# Substitutions in a minibinder against acetoacetate decarboxylase

The target was bacterial acetoacetate decarboxylase, an enzyme that converts acetoacetate to acetone and carbon dioxide. The site addressed by the binder was a leucine-rich surface of strands, bordered by loops bearing tryptophans and arginines.

Target sequence: MLPGTMTEALYPPPPWRLRGTVQAALWRVPRAALPGPLPDGAKPLGWGRSALLATVRADWQPGGDLAYGELVVAVPVRLGWQIGITTTAAWVDSPAALAGGRTLWAIPKRLGRFETADGRTTLTDADGPVAAVTDRPGRPWPLRLPVPLRVLQPDAGGVRITRAAATGRFRLGGPGWDFSPTGPLALLAGKRPLLALTLADAEARFGL

Starting binder, 68 residues: MTEEEQLEELYKEFKEMAEKGPTAEEVEELKQKAIKLLENSDVSKEKFKKIINMILELVFLELKAENR

In silico complex, binder last:
């Protein structure tokens, strides 16, 4: 293998059908501390000197096109008339998900390791601890609701727009989130989210 | 208190709070009441959506309140 040229793992063509559990939180951060880059012309959602940031943990299980662990950091944005998210960081534990995410959707994925014990999942990468997500027990609401999503990524020649949709059973009031104070998400360490939720029995399609 | 009465009390509290200009802690308290209602009840799809919309409005009020 030559330096700077690695054989990319094979990945399925879009759309990706994924099944599992999604845990998300919405945070208020200083606008000056927002991660980037955002696409040209995209405006972060927020108010005054504050902006929104989202964290998403997904546990994609067997039964879909890929199975892998994922943690995403995204900025909710407006681009013209469109509302969506720009992913500024993502960790996955699958070479296929890494290669496909970078190539198909221009998402800056990197490898990470997820370990789960006693309802707590920790994420580490090559530089050390990143985050932990602690499940909160509870019964999700029994009916399924759709969640449409646009992912707006900076890309050579402009903006890459990826359409996605998920369904699942909602549970509010958790999970808990912890971030390493020395890691890449230290800006969130010790903060309380504006909202945290779980999408149980999730089914998602990416690249519609 | 019935599920219906709890939802009506939440809406009344929300409207009063929005008119007065709430503190961030008052918004958080009401948000937690709404979350507990959803955890403890089998609300209809219509009522679930109404509660979610109220929580999103409270999140926005919380965002605005702490920039003052």
């Amino acid at each position: 293998m030559l330096p700077g040229t690695m054989t990319e793992a094979l990945y399925p063509p879009p759309p990706w059908r994924l099944r599992g559990t999604v845990q998300a939180a919405l945070w208020r951060v200083p606008r000056a501390a927002l991660p980037g880059p955002l696409p040209d012309g995209a405006k972060p959602l927020g108010w005054g000197r504050s902006a929104l940031l989202a964290t998403v943990r997904a546990d994609w299980q067997p039964g879909g096109d890929l199975a892998y662990g994922e943690l995403v950091v995204a900025v909710p944005v407006r681009l013209g008339w469109q509302i969506g998210i720009t992913t500024t960081a993502a960790w996955v534990d699958s070479p296929a998900a890494l290669a496909g995410g970078r190539t198909l959707w221009a998402i800056p994925k990197r490898l990470g390791r997820f370990e789960t014990a006693d309802g707590r999942t920790t994420l580490t990468d090559a530089d050390g601890p990143v985050a932990a997500v602690t499940d909160r027990p509870g019964r999700p609401w029994p009916l399924r609701l759709p969640v449409p999503l646009r992912v707006l990524q900076p890309d050579a020649g402009g903006v890459r727009i990826t359409r996605a949709a998920a369904t699942g059973r909602f549970r509010l009031g958790g999970p808990g989130w912890d971030f390493s104070p020395t890691g890449p998400l230290a800006l969130l360490a010790g903060k309380r989210p504006l909202l945290a939720l779980t999408l149980a029995d999730a089914e998602a399609r990416f690249g519609l | 208190m019935t599920e219906e009465e709890q939802l009506e009390e939440l809406y009344k509290e929300f409207k009063e709070m929005a008119e007065k200009g709430p503190t961030a802690e008052e918004v958080e308290e009401l948000k937690q009441k709404a979350i507990k209602l959803l955890e403890n009840s089998d609300v209809s799809k219509e009522k679930f959506k109404k509660i979610i919309n109220m929580i999103l409005e409270l999140v926005f009020l919380e965002l605005k309140a702490e920039n003052r």

The binder began with its second and third helices against this surface. Each variant was made from the best design so far, called the reference, and compared with it. All structures and binding effects described here were predicted by computation, and none was measured.

## Serine 44 to tryptophan

With serine 44 changed to tryptophan, the binder was expected to bind far less tightly. In the loop between the two helices, Ser44 had only grazed the target's Trp141. The tryptophan found no lasting partner, and binder Lys45 lost its contact with Trp141. Although the third helix gained contacts further along, the bulky ring may have unsettled its start.

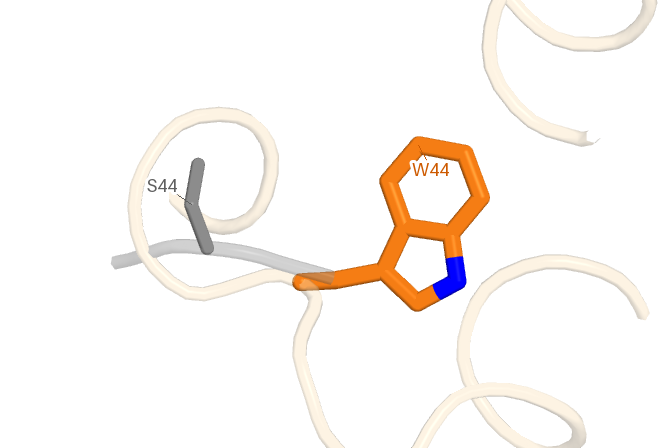
Serine 44 to tryptophan, with the old binder overlaid on the new pose: the old side chain is gray, the new one orange, and target residues, otherwise blue, are too distant to appear. The close-ups each come from a single predicted structure, whose polar contacts are dashed; some don't hold up in repeat predictions, and the text doesn't count them.

## Lysine 31 to leucine and leucine 38 to phenylalanine

Changing lysine 31 to leucine and leucine 38 to phenylalanine seemed, in the prediction, highly unfavorable to binding. From the second helix, Lys31 had hydrogen-bonded to the backbone of target Leu194, and Leu38 had rested against target Leu172. The variant could not be placed reliably. Leucine cannot make that side-chain bond and phenylalanine needs more room, so either substitution could have been responsible.

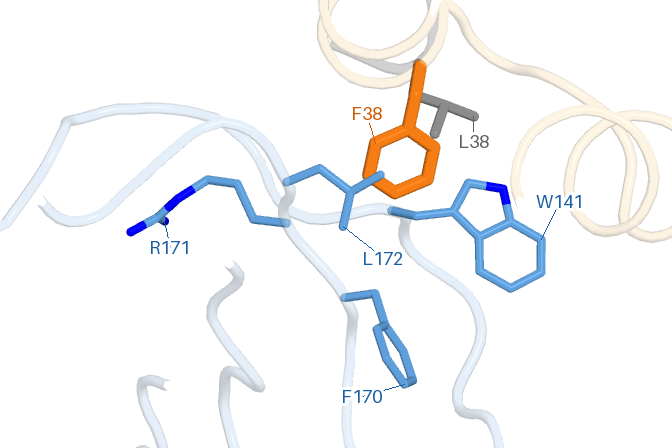
Leucine 38 to phenylalanine, overlaid on the earlier pose beside target Trp141, Phe170, Arg171 and Leu172.

## Isoleucine 52 to phenylalanine and asparagine 67 to glutamate

For isoleucine 52 to phenylalanine with asparagine 67 to glutamate, the computed outcome was a binder likely tighter than the reference. In the third helix, Ile52 had touched target Leu172, whereas the larger Phe52 reached Phe170 and Leu197. Near the binder's end, Glu67 gave up the asparagine's contacts with target Trp47, kept a hydrogen bond to Ser50 and lay against Gly48 and Arg49, forming a salt bridge with the arginine and a hydrogen bond to its backbone.

Fuller hydrophobic packing and complementary charge were both plausible contributors. The two substitutions were carried forward.

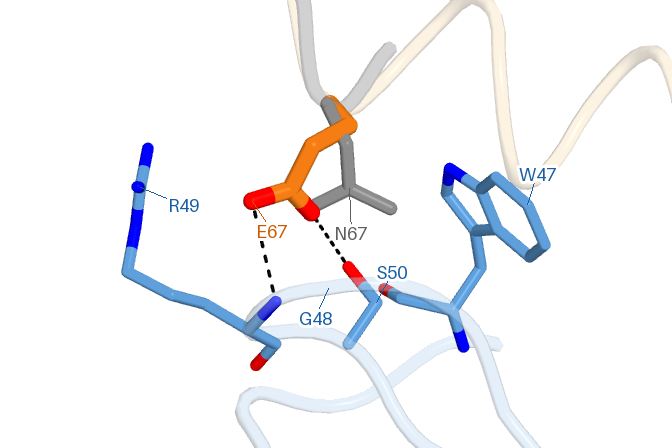
Asparagine 67 to glutamate, with target Trp47, Gly48, Arg49 and Ser50.

## Phenylalanine 48 to aspartate and phenylalanine 60 to isoleucine

Given phenylalanine 48 to aspartate and phenylalanine 60 to isoleucine, the variant was expected to fall far short of the reference. Both lay in the third helix. Phe48 had nestled among target Trp141, Leu145 and Phe170, while aspartate reached only Trp141, adding a hydrogen bond. Position 60 had no persistent contact before or after. The likelier cause was therefore the exchange of a ring for a charge in hydrophobic surroundings.

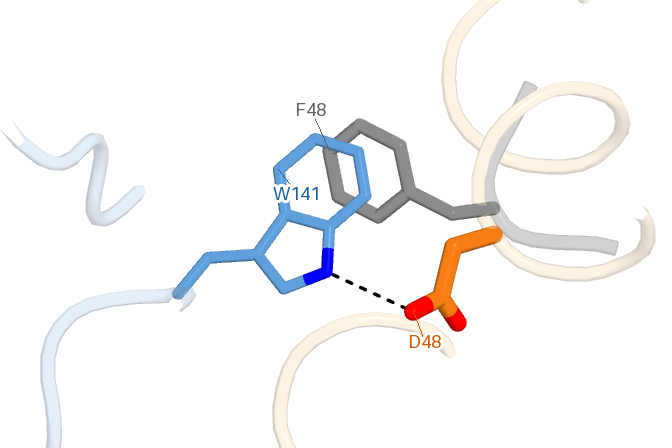
Phenylalanine 48 to aspartate beside target Trp141, with the old binder overlaid on the new pose.

## Serine 44 to phenylalanine and phenylalanine 48 to glycine

The variant combining serine 44 to phenylalanine with phenylalanine 48 to glycine was compared with the reference, and its predicted binding was judged worse. Lacking a side chain, Gly48 merely brushed target Trp141 and no longer met Leu145 or Phe170. Phe44 made no stable contact, and binder Lys45 again parted from Trp141. A ring in the loop apparently could not replace the one removed from the helix.

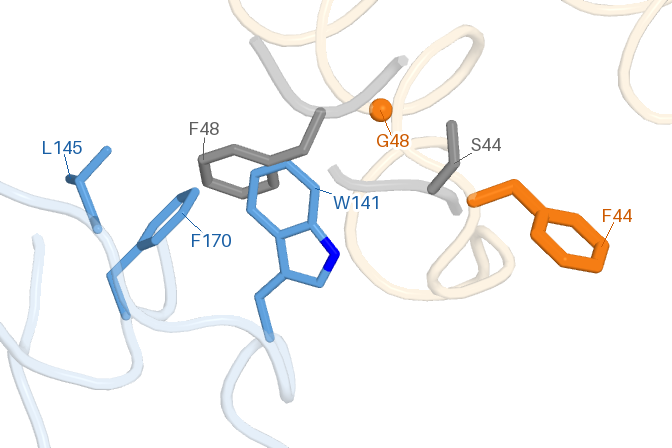
Phenylalanine 48 to glycine and serine 44 to phenylalanine, with target Trp141, Leu145 and Phe170.

## Lysine 45 to arginine and glutamate 66 to alanine

The computed effect of lysine 45 to arginine with glutamate 66 to alanine was favorable. At the start of the third helix, Arg45 kept the lysine's packing against target Trp141 and Leu145 and added a hydrogen bond to the backbone of Arg144. At the far end, Ala66 touched target Arg28 as the glutamate had. Alanine's preference for helices may have helped, but neither substitution was tested alone. Both entered the reference.

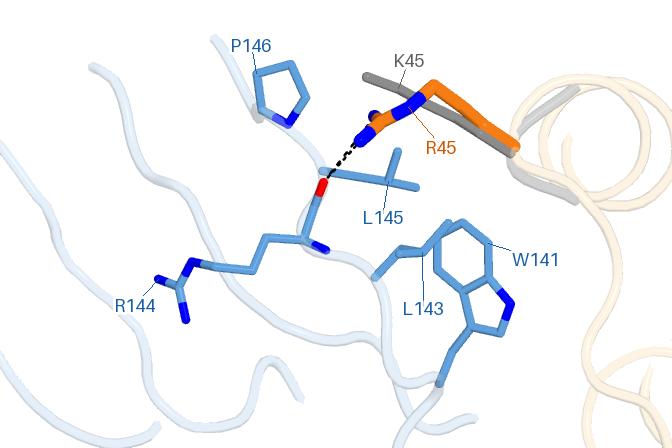
Lysine 45 to arginine, with target Trp141, Arg144 and Leu145.

## Phenylalanine 48 to tyrosine and glutamate 62 to aspartate

With phenylalanine 48 changed to tyrosine and glutamate 62 to aspartate, the binder was expected to bind less tightly. Tyr48 retained target Trp141 and Leu145 but lost Phe170. Further along the third helix, Asp62 lay against target Leu194 just as Glu62 had. The added hydroxyl may have suited the hydrophobic cluster poorly, although a cost from the shorter acid could not be excluded.

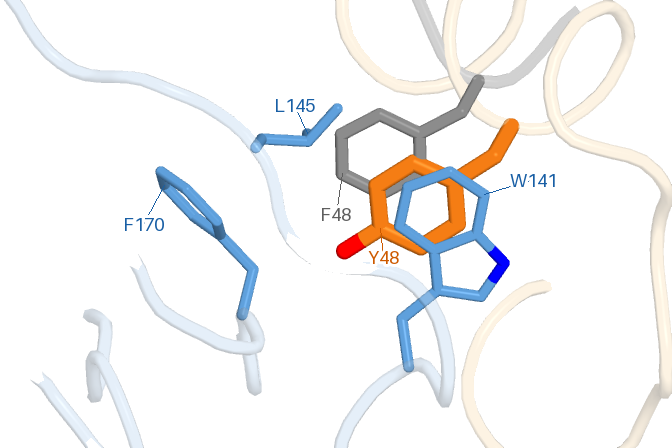
Phenylalanine 48 to tyrosine, with target Trp141, Leu145 and Phe170.

## Glutamate 39 to tyrosine and glutamate 67 to leucine

Placed in the reference, glutamate 39 to tyrosine and glutamate 67 to leucine seemed strongly unfavorable to modelled binding. In the second helix, Tyr39 met target Arg171, where the glutamate had made only glancing contacts nearby. Leu67, however, lost the packing and hydrogen bonds along target Gly48, Arg49 and Ser50, suggesting that this edge needed a polar partner. Binder Asp42, Val43 and Arg45 also lost polar contacts.

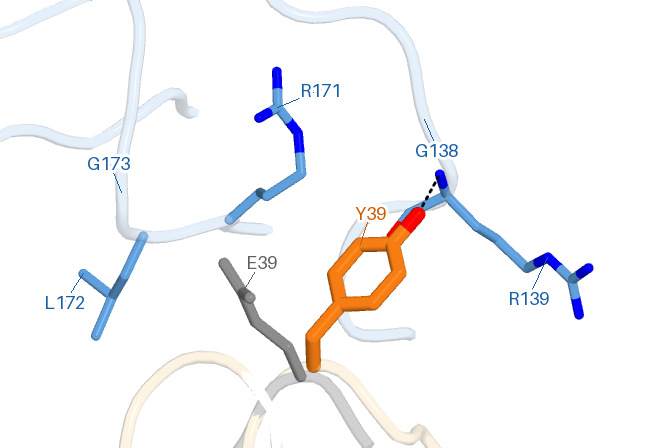
Glutamate 39 to tyrosine, with target Arg139, Arg171, Leu172 and Gly173.

## Valine 59 to tryptophan

For valine 59 to tryptophan, the computed outcome was a binder likely much looser than the reference. Val59 had sat in the third helix against target Leu194, and with tryptophan no dependable arrangement of the complex emerged. The helix probably approached the strands too closely here to admit an indole ring.

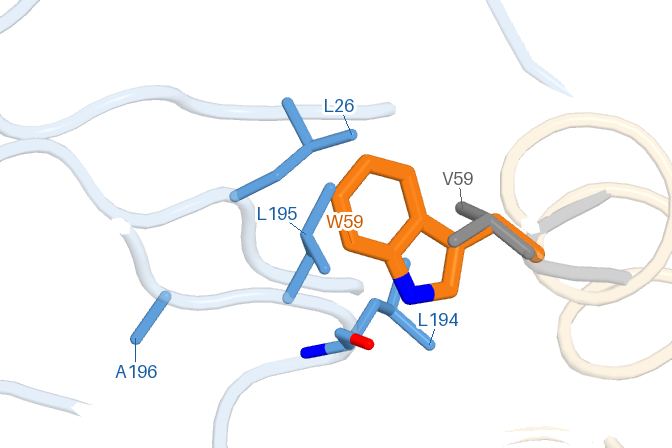
Valine 59 to tryptophan, overlaid on the earlier pose beside target Leu26, Leu194 and Leu195.

## Glutamate 62 to arginine

Given glutamate 62 to arginine, the variant was expected to fall short of the reference in binding. Arg62 kept the contact with target Leu194 and hydrogen-bonded to the backbones of Arg192 and Pro193, but it brought a positive charge close to that of Arg192. Binder Arg45 also lost its bond to target Arg144. Repulsion may have outweighed the new hydrogen bonds.

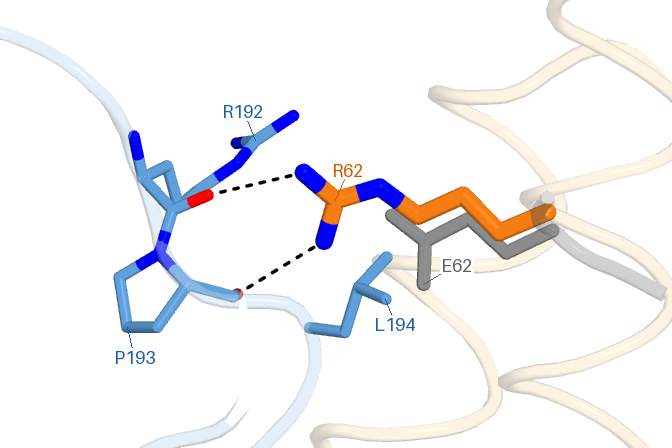
Glutamate 62 to arginine, with target Arg192, Pro193 and Leu194.

## Valine 59 to methionine and lysine 64 to isoleucine

When valine 59 to methionine with lysine 64 to isoleucine was set against the reference, predicted binding was judged far worse. These third-helix positions had contacted target Leu194 and Trp47, respectively. The variant's placement was too uncertain for new contacts to be read. Crowding at position 59 would agree with the tryptophan result, though Ile64 may have contributed.

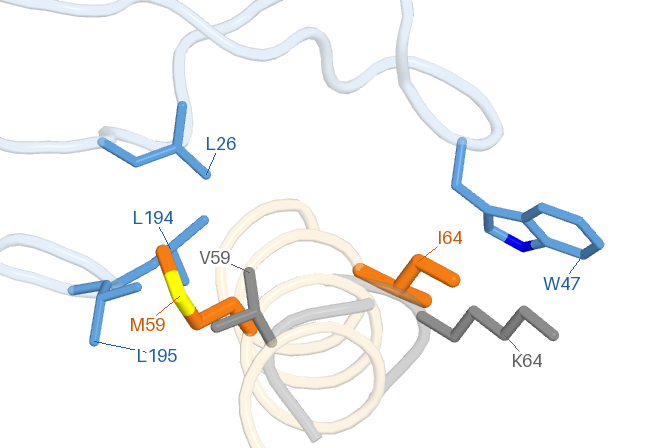
Valine 59 to methionine and lysine 64 to isoleucine, overlaid on the earlier pose beside target Leu26, Trp47, Leu194 and Leu195.

## Arginine 45 to lysine and leucine 63 to isoleucine

Arginine 45 to lysine with leucine 63 to isoleucine had essentially no predicted effect on binding. Lys45 retained only target Trp141, and binder Asp42 lost its salt bridge to target Arg139. Late in the third helix, Ile63 kept target Arg28 and traded Gly46, Trp47 and Leu52 for Leu194. That region seemed to accept either aliphatic shape. The reference remained unchanged.

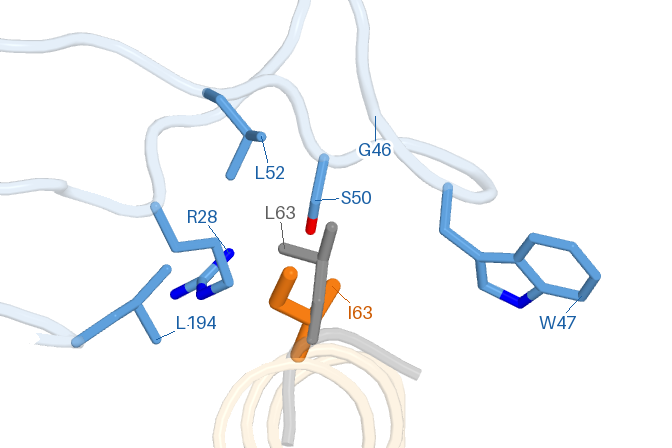
Leucine 63 to isoleucine, with target Arg28, Trp47, Leu52 and Leu194.

## Arginine 45 to leucine

With arginine 45 changed to leucine, the binder was expected to bind about as tightly. Leu45 still leaned on target Trp141, but the Leu145 contact and the Arg144 hydrogen bond disappeared, as did the salt bridge from binder Asp42. These interactions thus appeared dispensable, which cautioned against crediting the earlier gain to the arginine's hydrogen bond. The reference kept Arg45.

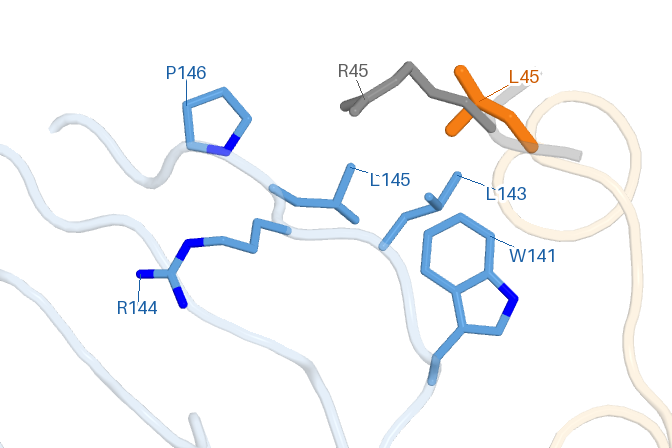
Arginine 45 to leucine, with target Trp141, Arg144 and Leu145.

## Valine 59 to tyrosine and leucine 63 to asparagine

Introducing valine 59 to tyrosine and leucine 63 to asparagine seemed very unfavorable to computed binding. Val59 had met target Leu194, and Leu63 had fitted among Arg28, Gly46, Trp47 and Leu52. As with the other enlargements at position 59, no trustworthy pose resulted. A polar amide in place of Leu63 may have compounded a steric problem.

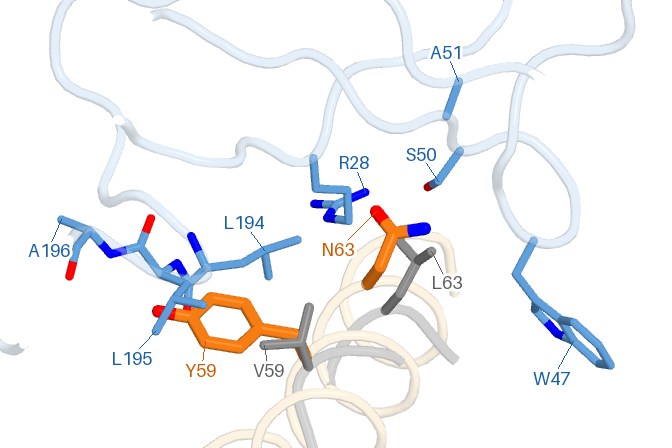
Leucine 63 to asparagine and valine 59 to tyrosine, overlaid on the earlier pose beside target Arg28, Trp47, Leu194 and Leu195.

## Aspartate 42 to tryptophan and glutamate 67 to leucine

For aspartate 42 to tryptophan with glutamate 67 to leucine, the prediction was a binder likely looser than the reference. In the connecting loop, Trp42 exchanged a salt bridge to target Arg139 for packing from Arg139 through Pro142. Leu67 again let go of the region around target Arg49, and binder Arg45 and Phe48 each lost contacts. The new packing apparently did not repay these losses.

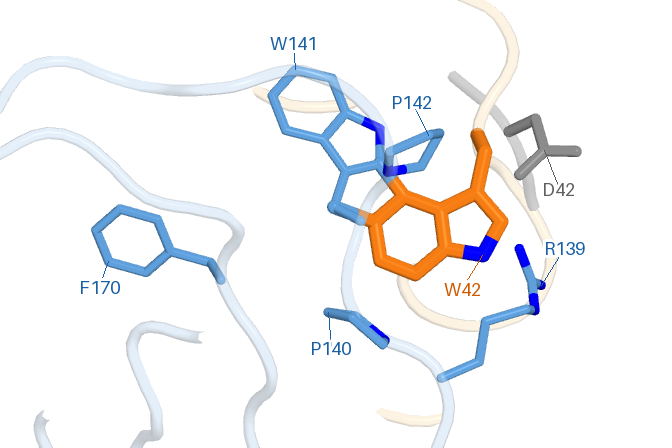
Aspartate 42 to tryptophan, with target Arg139, Pro140, Trp141 and Pro142.

## Glutamate 39 to glutamine

Given glutamate 39 to glutamine, the variant was expected to surpass the reference in binding. Glu39 had only skimmed target Arg139, Leu172 and Gly173. Gln39 settled against Leu172 and hydrogen-bonded to its backbone, while binder Asp42 gained contact with target Pro142. An amide can donate a hydrogen bond where a carboxylate cannot, which plausibly explained the gain. The substitution was retained.

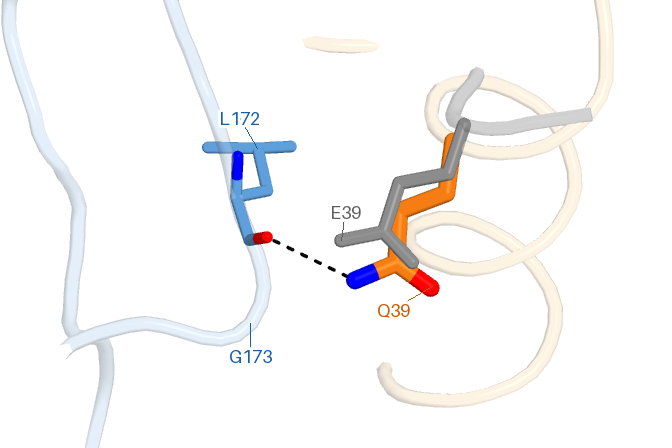
Glutamate 39 to glutamine, with target Leu172 and Gly173.

## The final design

This last variant was the best overall, with a confidently modelled interface and far better predicted binding than the start. It carried glutamate 39 to glutamine, lysine 45 to arginine, isoleucine 52 to phenylalanine, glutamate 66 to alanine and asparagine 67 to glutamate.

Final sequence: MTEEEQLEELYKEFKEMAEKGPTAEEVEELKQKAIKLLQNSDVSREKFKKIFNMILELVFLELKAAER

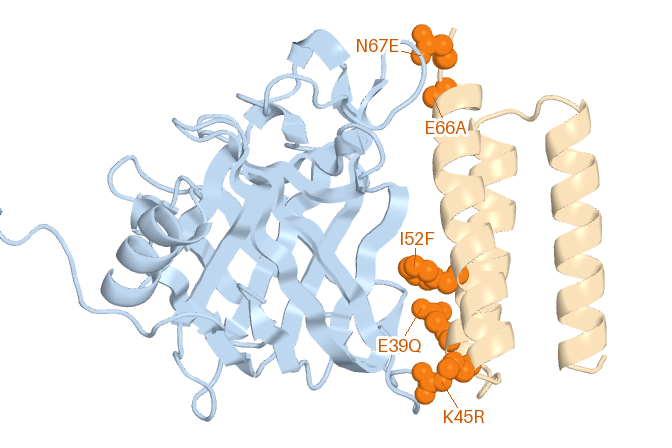
The final complex, with the target pale blue, the binder pale orange and side chains differing from the start as orange spheres.

## What the target asked of a binder

The predictions favored a closely fitted hydrophobic face on the third helix: Phe48 against target Trp141, Leu145 and Phe170, Phe52 against Phe170 and Leu197, a compact valine at position 59 against Leu194, and leucine or isoleucine at 63. At the margins they favored glutamine at 39 for the backbone of target Leu172, and glutamate at 67 for target Arg49. Of the retained substitutions, only Gln39 was shown to help alone. Position 45 accepted arginine, lysine or leucine, each reaching target Trp141.

The predictions disfavored larger residues at binder position 59, tryptophan at 44 and arginine at 62, beside target Arg192. Variants that replaced Phe48, put leucine at 67, or altered Lys31 and Leu38 together also fared poorly, although that evidence came entirely from paired substitutions.